Redesigning a minibinder against a Hymenobacter DUF5615 protein

The target was a DUF5615 domain-containing protein from Hymenobacter: MMKALCDVHLSMRLVKFLAANGVEALHANSLPHKSESTDAELSAYADQHNCVVFTKDEDFRTSYLLRRVPRKLIHIRVTNGLRDNDLVALIGRHLAELKQLDSCESFYLEINAEQLTVIMAS

The starting minibinder was: MEYILNFFQKRPKLLKLFKKFLKKSPDSPGFFLTPDGSLFTLTDNDKAKKYFIELIEMLIDYYEKDLISDEELDEVIARFLNGYKIFVKELN

Modelled complex:
Amino acid sequence: MMKALCDVHLSMRLVKFLAANGVEALHANSLPHKSESTDAELSAYADQHNCVVFTKDEDFRTSYLLRRVPRKLIHIRVTNGLRDNDLVALIGRHLAELKQLDSCESFYLEINAEQLTVIMAS
Amino acid sequence: MEYILNFFQKRPKLLKLFKKFLKKSPDSPGFFLTPDGSLFTLTDNDKAKKYFIELIEMLIDYYEKDLISDEELDEVIARFLNGYKIFVKELN
């Protein structure tokens, strides 16, 4: 079963959607430091519990590219006012593909309105 | 492209690797099949190369802004040139 950790900037609507569709989803507010959790704390928790980190934050992308931390990262890159419903719909349209990627030990997936981009170690 | 080449003039091992990357034939298409037959595919090897070049430009820019170290830059660029696979699927 895919496990997800959504950072503080993602809505509970996404978390509830993932949970309704067979993903063990947590929001960063469930962690001990809640909304004050650092990127490093989220990444450490995710890698310890084999969670995929969902984020809008470019700093996670940089950390993956430099250090492969967190090991499994889904980066939502939106440039203009993508509303929560549109984000949930975008994730939902591709949820089967995201679940397939979860079988890999490590990956970075970038999602925007125009394309999916996957980076994996070979 | 000229930005990367100018930057690598001082880094001959990385320049050689980058020139080898530019001459590389398109890789085999990469894809994932879900149980329901949905496909995550490489739609265009040229698009994957363009994305990869943009990432290298970003890393060089971070290095020039002192956001990453010499060692981090060399390791990551070498890893991208030798180790990472990039797949793109257009949405429309």

All structures, and all effects of substitutions on binding, were computed rather than measured.

Trial 1 made M58->F/I86->V in the starting binder. M58, in helix 3, grazed target R61 and L65, while I86, in strand 3, lay lightly against target T117, V118 and I119. The pair was predicted to strengthen binding, and this design became the template, the best so far and the basis for the next comparison. F58 rested on target T62 and L65, while V86 stayed marginal. Binder Y51 gained a hydrogen bond to target R61, and binder L55 and Y62 met target L65 and L66, respectively. The larger ring may have seated the helix better, though neither substitution was tested alone.

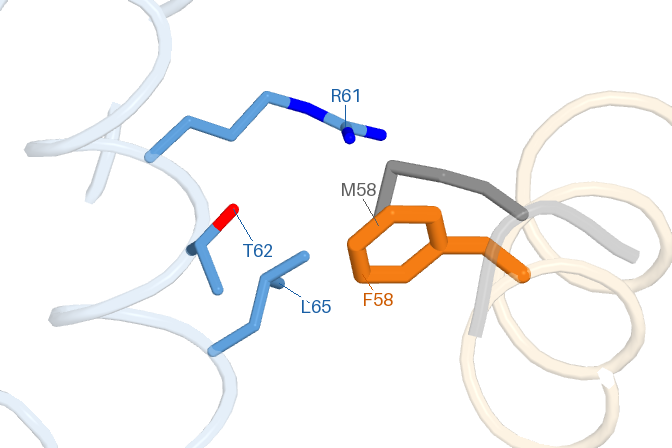
M58->F near target R61, T62 and L65, with the old side chain gray, the new one orange and target residues blue. In every panel, a dashed line is a polar contact in that particular model; the description keeps to bonds found in a majority of the models.

Trial 2 combined F31->M/L33->E/F40->L/L91->E. F31 brushed target M120, L33's backbone hydrogen-bonded to target Q100, and F40 covered target E97, L101 and V118. L91 lay against target H94 and E114 through L116. Predicted affinity was about the same, so the template stayed. M31 and E33 made no lasting contact, and L40 touched target E97, Q100 and L101. E91 kept a backbone bond to target E114 and hydrogen-bonded to H94. Gains and losses probably balanced.

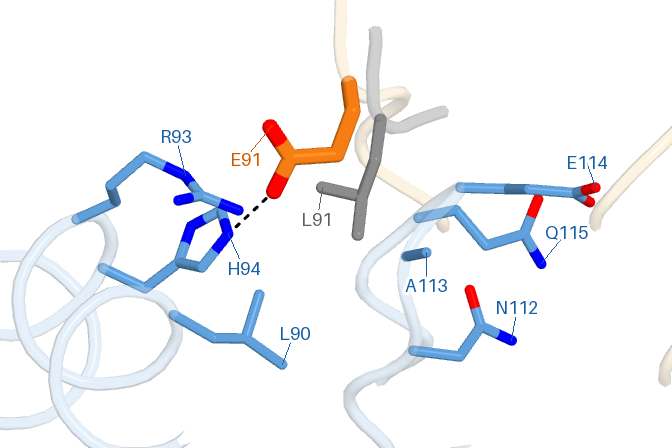
L91->E beside target H94, A113, E114 and Q115.

Trial 3 placed R79->F/G83->N in helix 4. R79 hydrogen-bonded to the backbone of target L66, close to the like-charged target R68, and G83 skimmed target M120 and S122. The pair was predicted to be severely damaging and was dropped. No reliable bound arrangement emerged, so a lost hydrogen bond or crowding at the former glycine could only be guessed at.

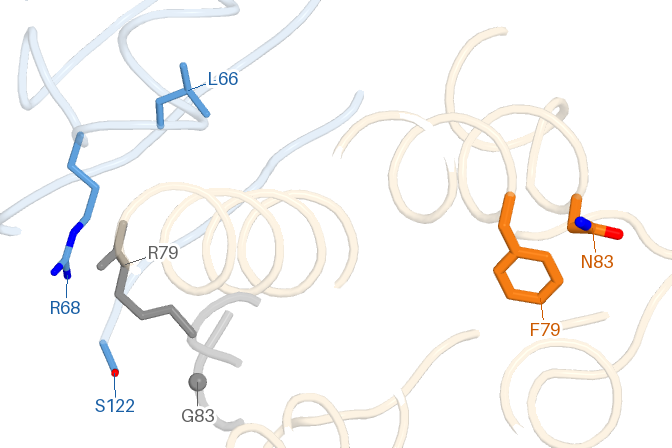
R79->F/G83->N overlaid on the template's pose, near target L66, R68 and S122.

Trial 4 tried F58->Q/Y62->M. F58 rested on target T62 and L65, and Y62 on target T62 and L66. The substitutions were predicted to be tolerated but were not kept. Q58 hydrogen-bonded to target R61, while M62 made only faint contact. A polar bond may have compensated for the lost aromatic packing.

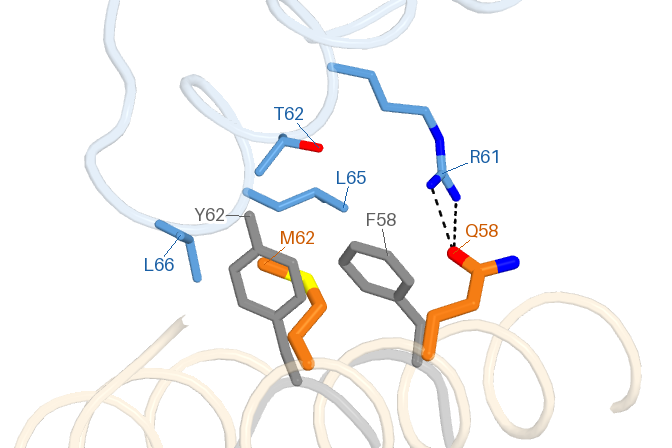
F58->Q/Y62->M facing target R61, T62, L65 and L66.

Trial 5 introduced F80->L/Y84->D/F87->L/E90->P. F80 touched target L65. Y84 hydrogen-bonded to target R68 and lay over I119 through A121, F87 paired its backbone with target V118, and E90 grazed target E114 and Q115. The modelled interaction got stronger, and all four entered the template. D84 formed a salt bridge with target R68 and touched M120, L87 preserved the backbone pairing, and L80 and P90 made slight contact. Placing an acid beside the arginine plausibly helped, but its share could not be separated.

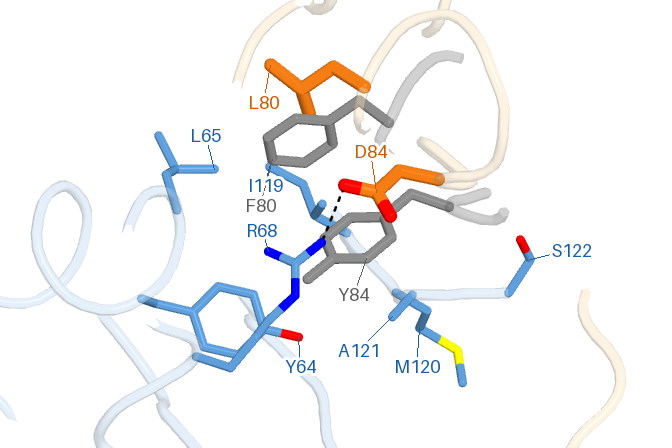
Y84->D and F80->L with target L65, R68 and I119 through S122.

Trial 6 put V86->A/L87->N into strand 3. V86 brushed target T117 through I119, and L87 shared a backbone hydrogen bond with target V118. Predicted affinity was much lower, and the template stood. N87 retained that bond and A86 still grazed target V118 and I119, so the contacts explained little. Alanine and asparagine favor strands less than the residues they replaced, which may have destabilized the pairing.

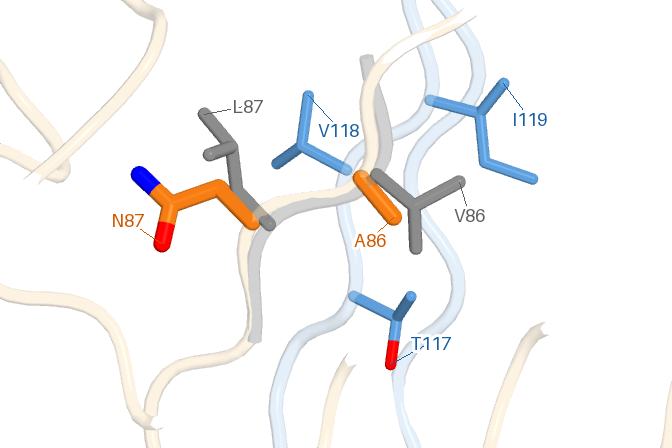
V86->A/L87->N alongside target T117, V118 and I119.

Trial 7 made G83->E at the end of helix 4, where the glycine's backbone hydrogen-bonded to target S122. This was predicted to be advantageous and was carried forward. E83 added a backbone-to-backbone bond with S122. Binder K85 and R79 gained packing against target S122 and R68, respectively, although binder F58 and V76 each lost some. Since the new bond used the main chain, glutamate may have helped by steadying a flexible junction.

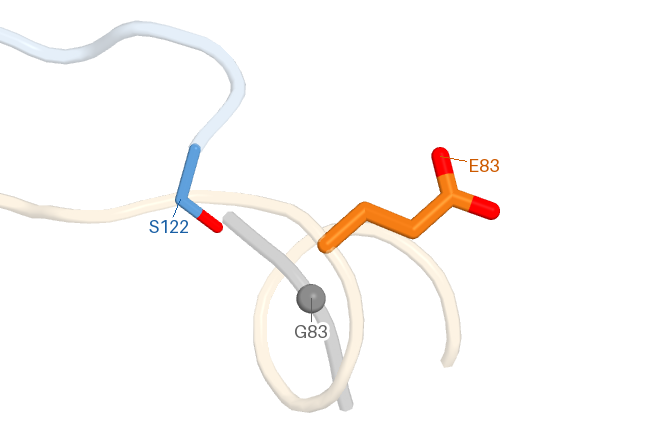
G83->E next to target S122.

Trial 8 tested F32->D/L39->R in strands 1 and 2, where F32 touched target M120 and L39 touched target L101. Predicted binding hardly changed, and the template was retained. Neither charged replacement held a contact, suggesting that these hydrophobic contacts had contributed little.

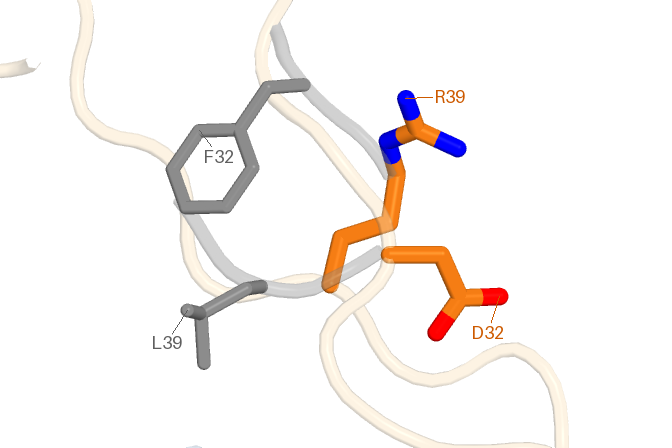
F32->D/L39->R, with the old binder laid onto the new pose and no target residue close enough to draw.

Trial 9 made L91->N near the binder's C terminus. The leucine lay against target E114, Q115 and L116 and shared a backbone bond with E114. The modelled interaction got weaker, so leucine stayed. N91 kept the backbone bond and added hydrogen bonds to target H94 and the backbones of N112 and A113, but lost L116. Polar groups must shed water to bond at an interface, and these particular bonds may not have repaid that cost and the lost packing.

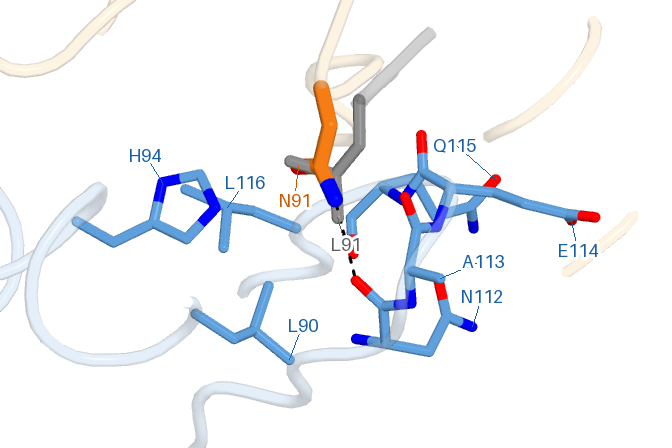
L91->N among target H94 and N112 through L116.

Trial 10 combined T34->E/L39->I/F58->L/L87->F. T34, L39 and F58 touched target Q100, L101 and L65, respectively, and L87 paired with the backbone of target V118. The set was predicted to weaken binding and was discarded. E34 and I39 had no stable contacts, and L58 only skimmed target R61. F87 added packing against target V118, but binder F40 lost that partner, and binder F32 and D84 lost target M120. The scattered losses probably outweighed the gains, with no single substitution clearly responsible.

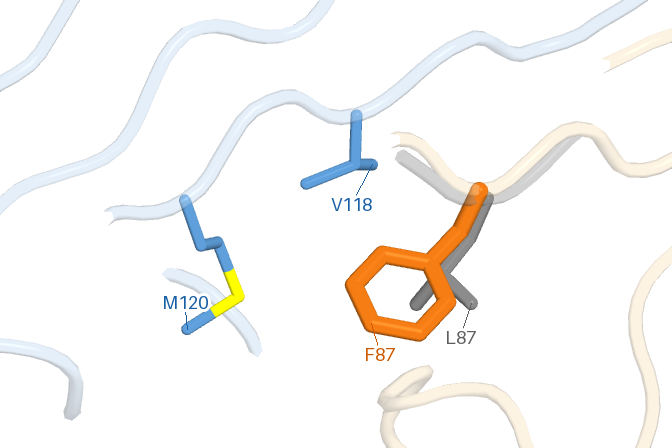
L87->F beside target V118 and M120.

Trial 11 tried V76->Q/L91->K. V76, in helix 4, touched target L66, while L91 held its backbone bond to target E114 and its packing on E114 through L116. Predicted affinity was far lower, and neither was kept. Q76 still met target L66, but K91 exchanged the leucine's contacts for a hydrogen bond to the backbone of target N112. Binder R79 also lost a bond to the backbone of target L65. A loosened tail was one plausible cause, and a polar glutamine against leucine was another.

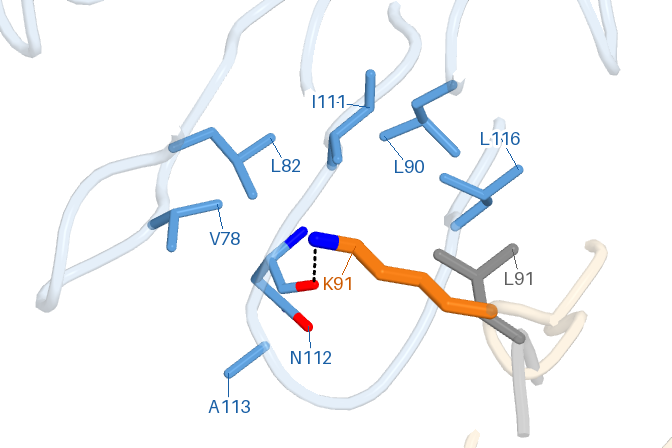
L91->K near target I111, N112, A113 and L116.

Trial 12 made T34->L/K89->V. T34 touched target Q100. K89, in strand 3, formed a salt bridge with target E97 and met target L116 through both packing and a backbone bond. The pair was predicted to be tolerated, leaving the template as it was. L34 still touched Q100, and V89 kept only the backbone bond. Strand pairing, which valine suits, may have mattered more here than the salt bridge.

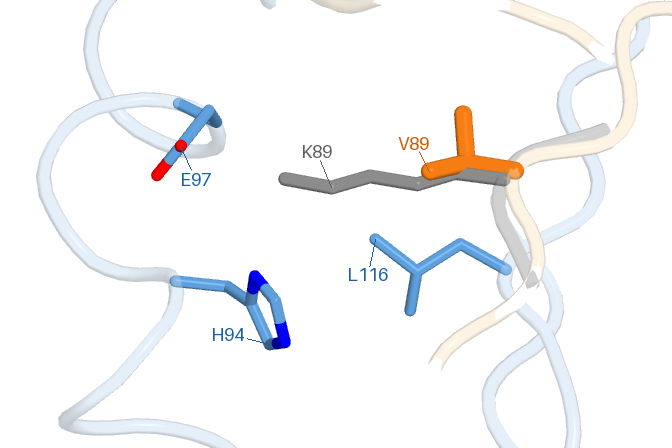
K89->V with target H94, E97 and L116.

Trial 13 introduced E71->K/D84->E. E71, in helix 4, had no regular target partner, while D84 formed a salt bridge with target R68 and touched M120. Predicted affinity was higher, and both joined the template. E84 kept those contacts, reached target I119 and made a backbone hydrogen bond to target S122, as binder E83 gave up part of its bonding there. The longer acid may have fitted better, though K71, still out of contact, could have acted through charge or helix stability.

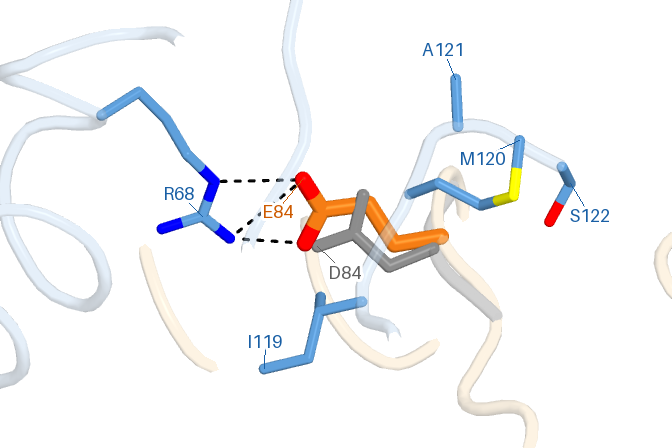
D84->E beside target R68 and I119 through S122.

Trial 14 tested L17->E/F32->K/L33->N/T34->E. L17, in helix 2, and L33 had no persistent target contacts, while F32 touched target M120 and T34 touched target Q100. The modelled interaction was essentially unchanged, and the template remained. None of the new residues engaged the target, again suggesting that strand 1 was peripheral, and making T34->E a less likely sole cause of the result in trial 10.

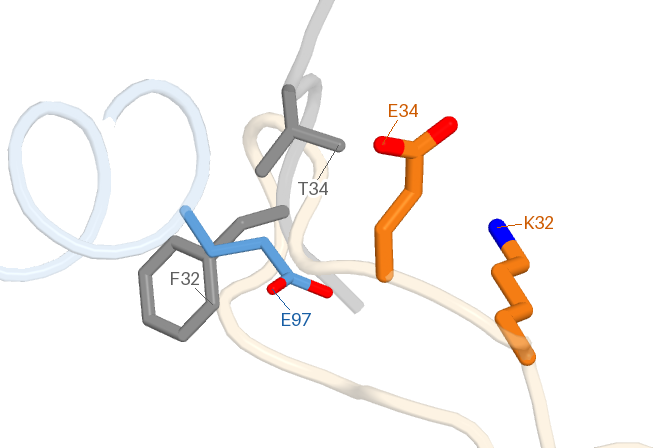
T34->E and F32->K near target E97, with the old binder laid onto the new pose.

Trial 15 made L5->I/T43->Y, in helix 1 and strand 2, where neither residue consistently touched the target. The pair was predicted to strengthen binding and was adopted. I5 and Y43 also stayed off the interface, and the only gain was binder T34 meeting target A96. The contacts did not readily explain the result, which may have reflected an adjustment within the binder's own fold.

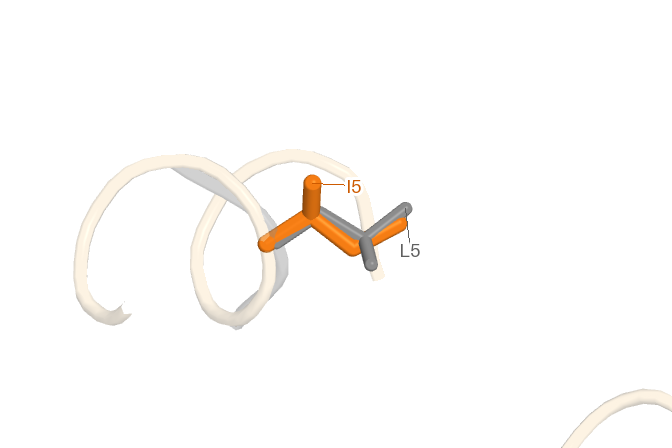
L5->I, with no target residue close enough to draw.

Trial 16 tried E83->Y/E84->Q. Both glutamates hydrogen-bonded through their backbones to target S122, and E84 also formed the salt bridge with target R68 and lay on I119 and M120. The pair was predicted to weaken binding greatly and was rejected. The variant could not be placed on the target with confidence. Losing the acids near R68 may have hurt, but earlier designs had docked without either, so the bulky Y83 was also suspect.

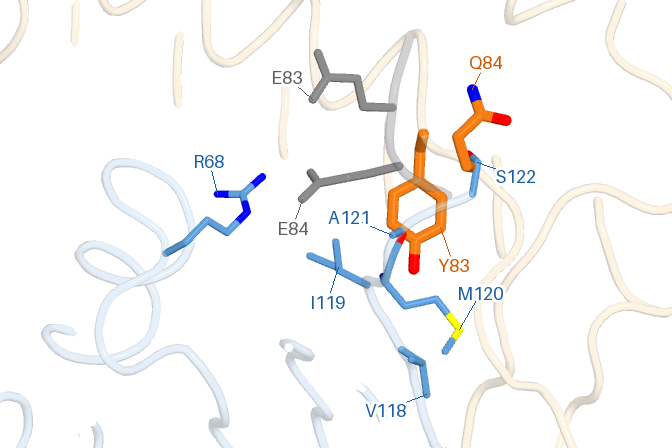
E83->Y/E84->Q overlaid on the template's pose, near target R68 and V118 through S122.

The best design was the template from trial 15, carrying L5->I/T43->Y/M58->F/E71->K/F80->L/G83->E/Y84->E/I86->V/F87->L/E90->P. Its interface was modelled with confidence, and its predicted binding was far stronger than at the start.

Its sequence was: MEYIINFFQKRPKLLKLFKKFLKKSPDSPGFFLTPDGSLFTLYDNDKAKKYFIELIEFLIDYYEKDLISDKELDEVIARLLNEEKVLVKPLN

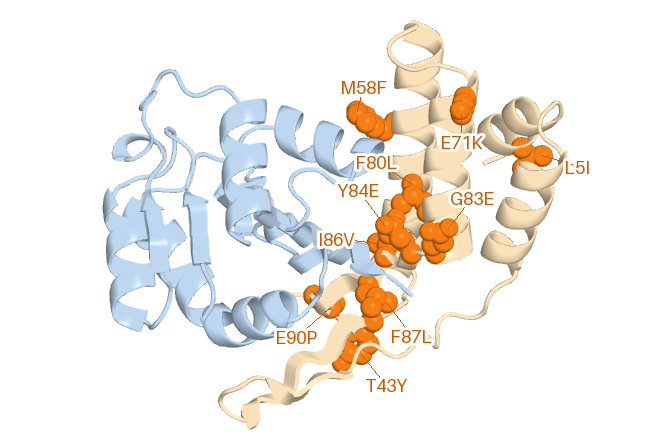
The whole final complex, with the target pale blue, the binder pale orange and side chains that differ from the start as orange spheres.

The predictions favored a binder whose strand 3 paired with the target's C-terminal strand, through backbone bonds from binder 85, 87 and 89 to target M120, V118 and L116. Strand-compatible side chains such as V86 and L87 suited this stretch, while the salt bridge from binder K89 appeared dispensable. At one end, the predictions favored glutamate at binder 83 and an acid at 84 facing target R68. At the other, they favored leucine at binder 91 against target E114 through L116, though glutamate was tolerated in one combination.

Beside the strand, binder L55, F58, Y62, I68 and V76 covered target T62, L65 and L66 with largely hydrophobic side chains, and binder Y51 hydrogen-bonded to target R61 and E110. Glutamine at binder 58 with methionine at 62 was an acceptable alternative, and strand 1 accepted polar or charged residues. The predictions argued against asparagine at binder 91 and the set T34->E/L39->I/F58->L/L87->F, and most strongly against V86->A/L87->N, V76->Q/L91->K, R79->F/G83->N and E83->Y/E84->Q, each tested only as a pair.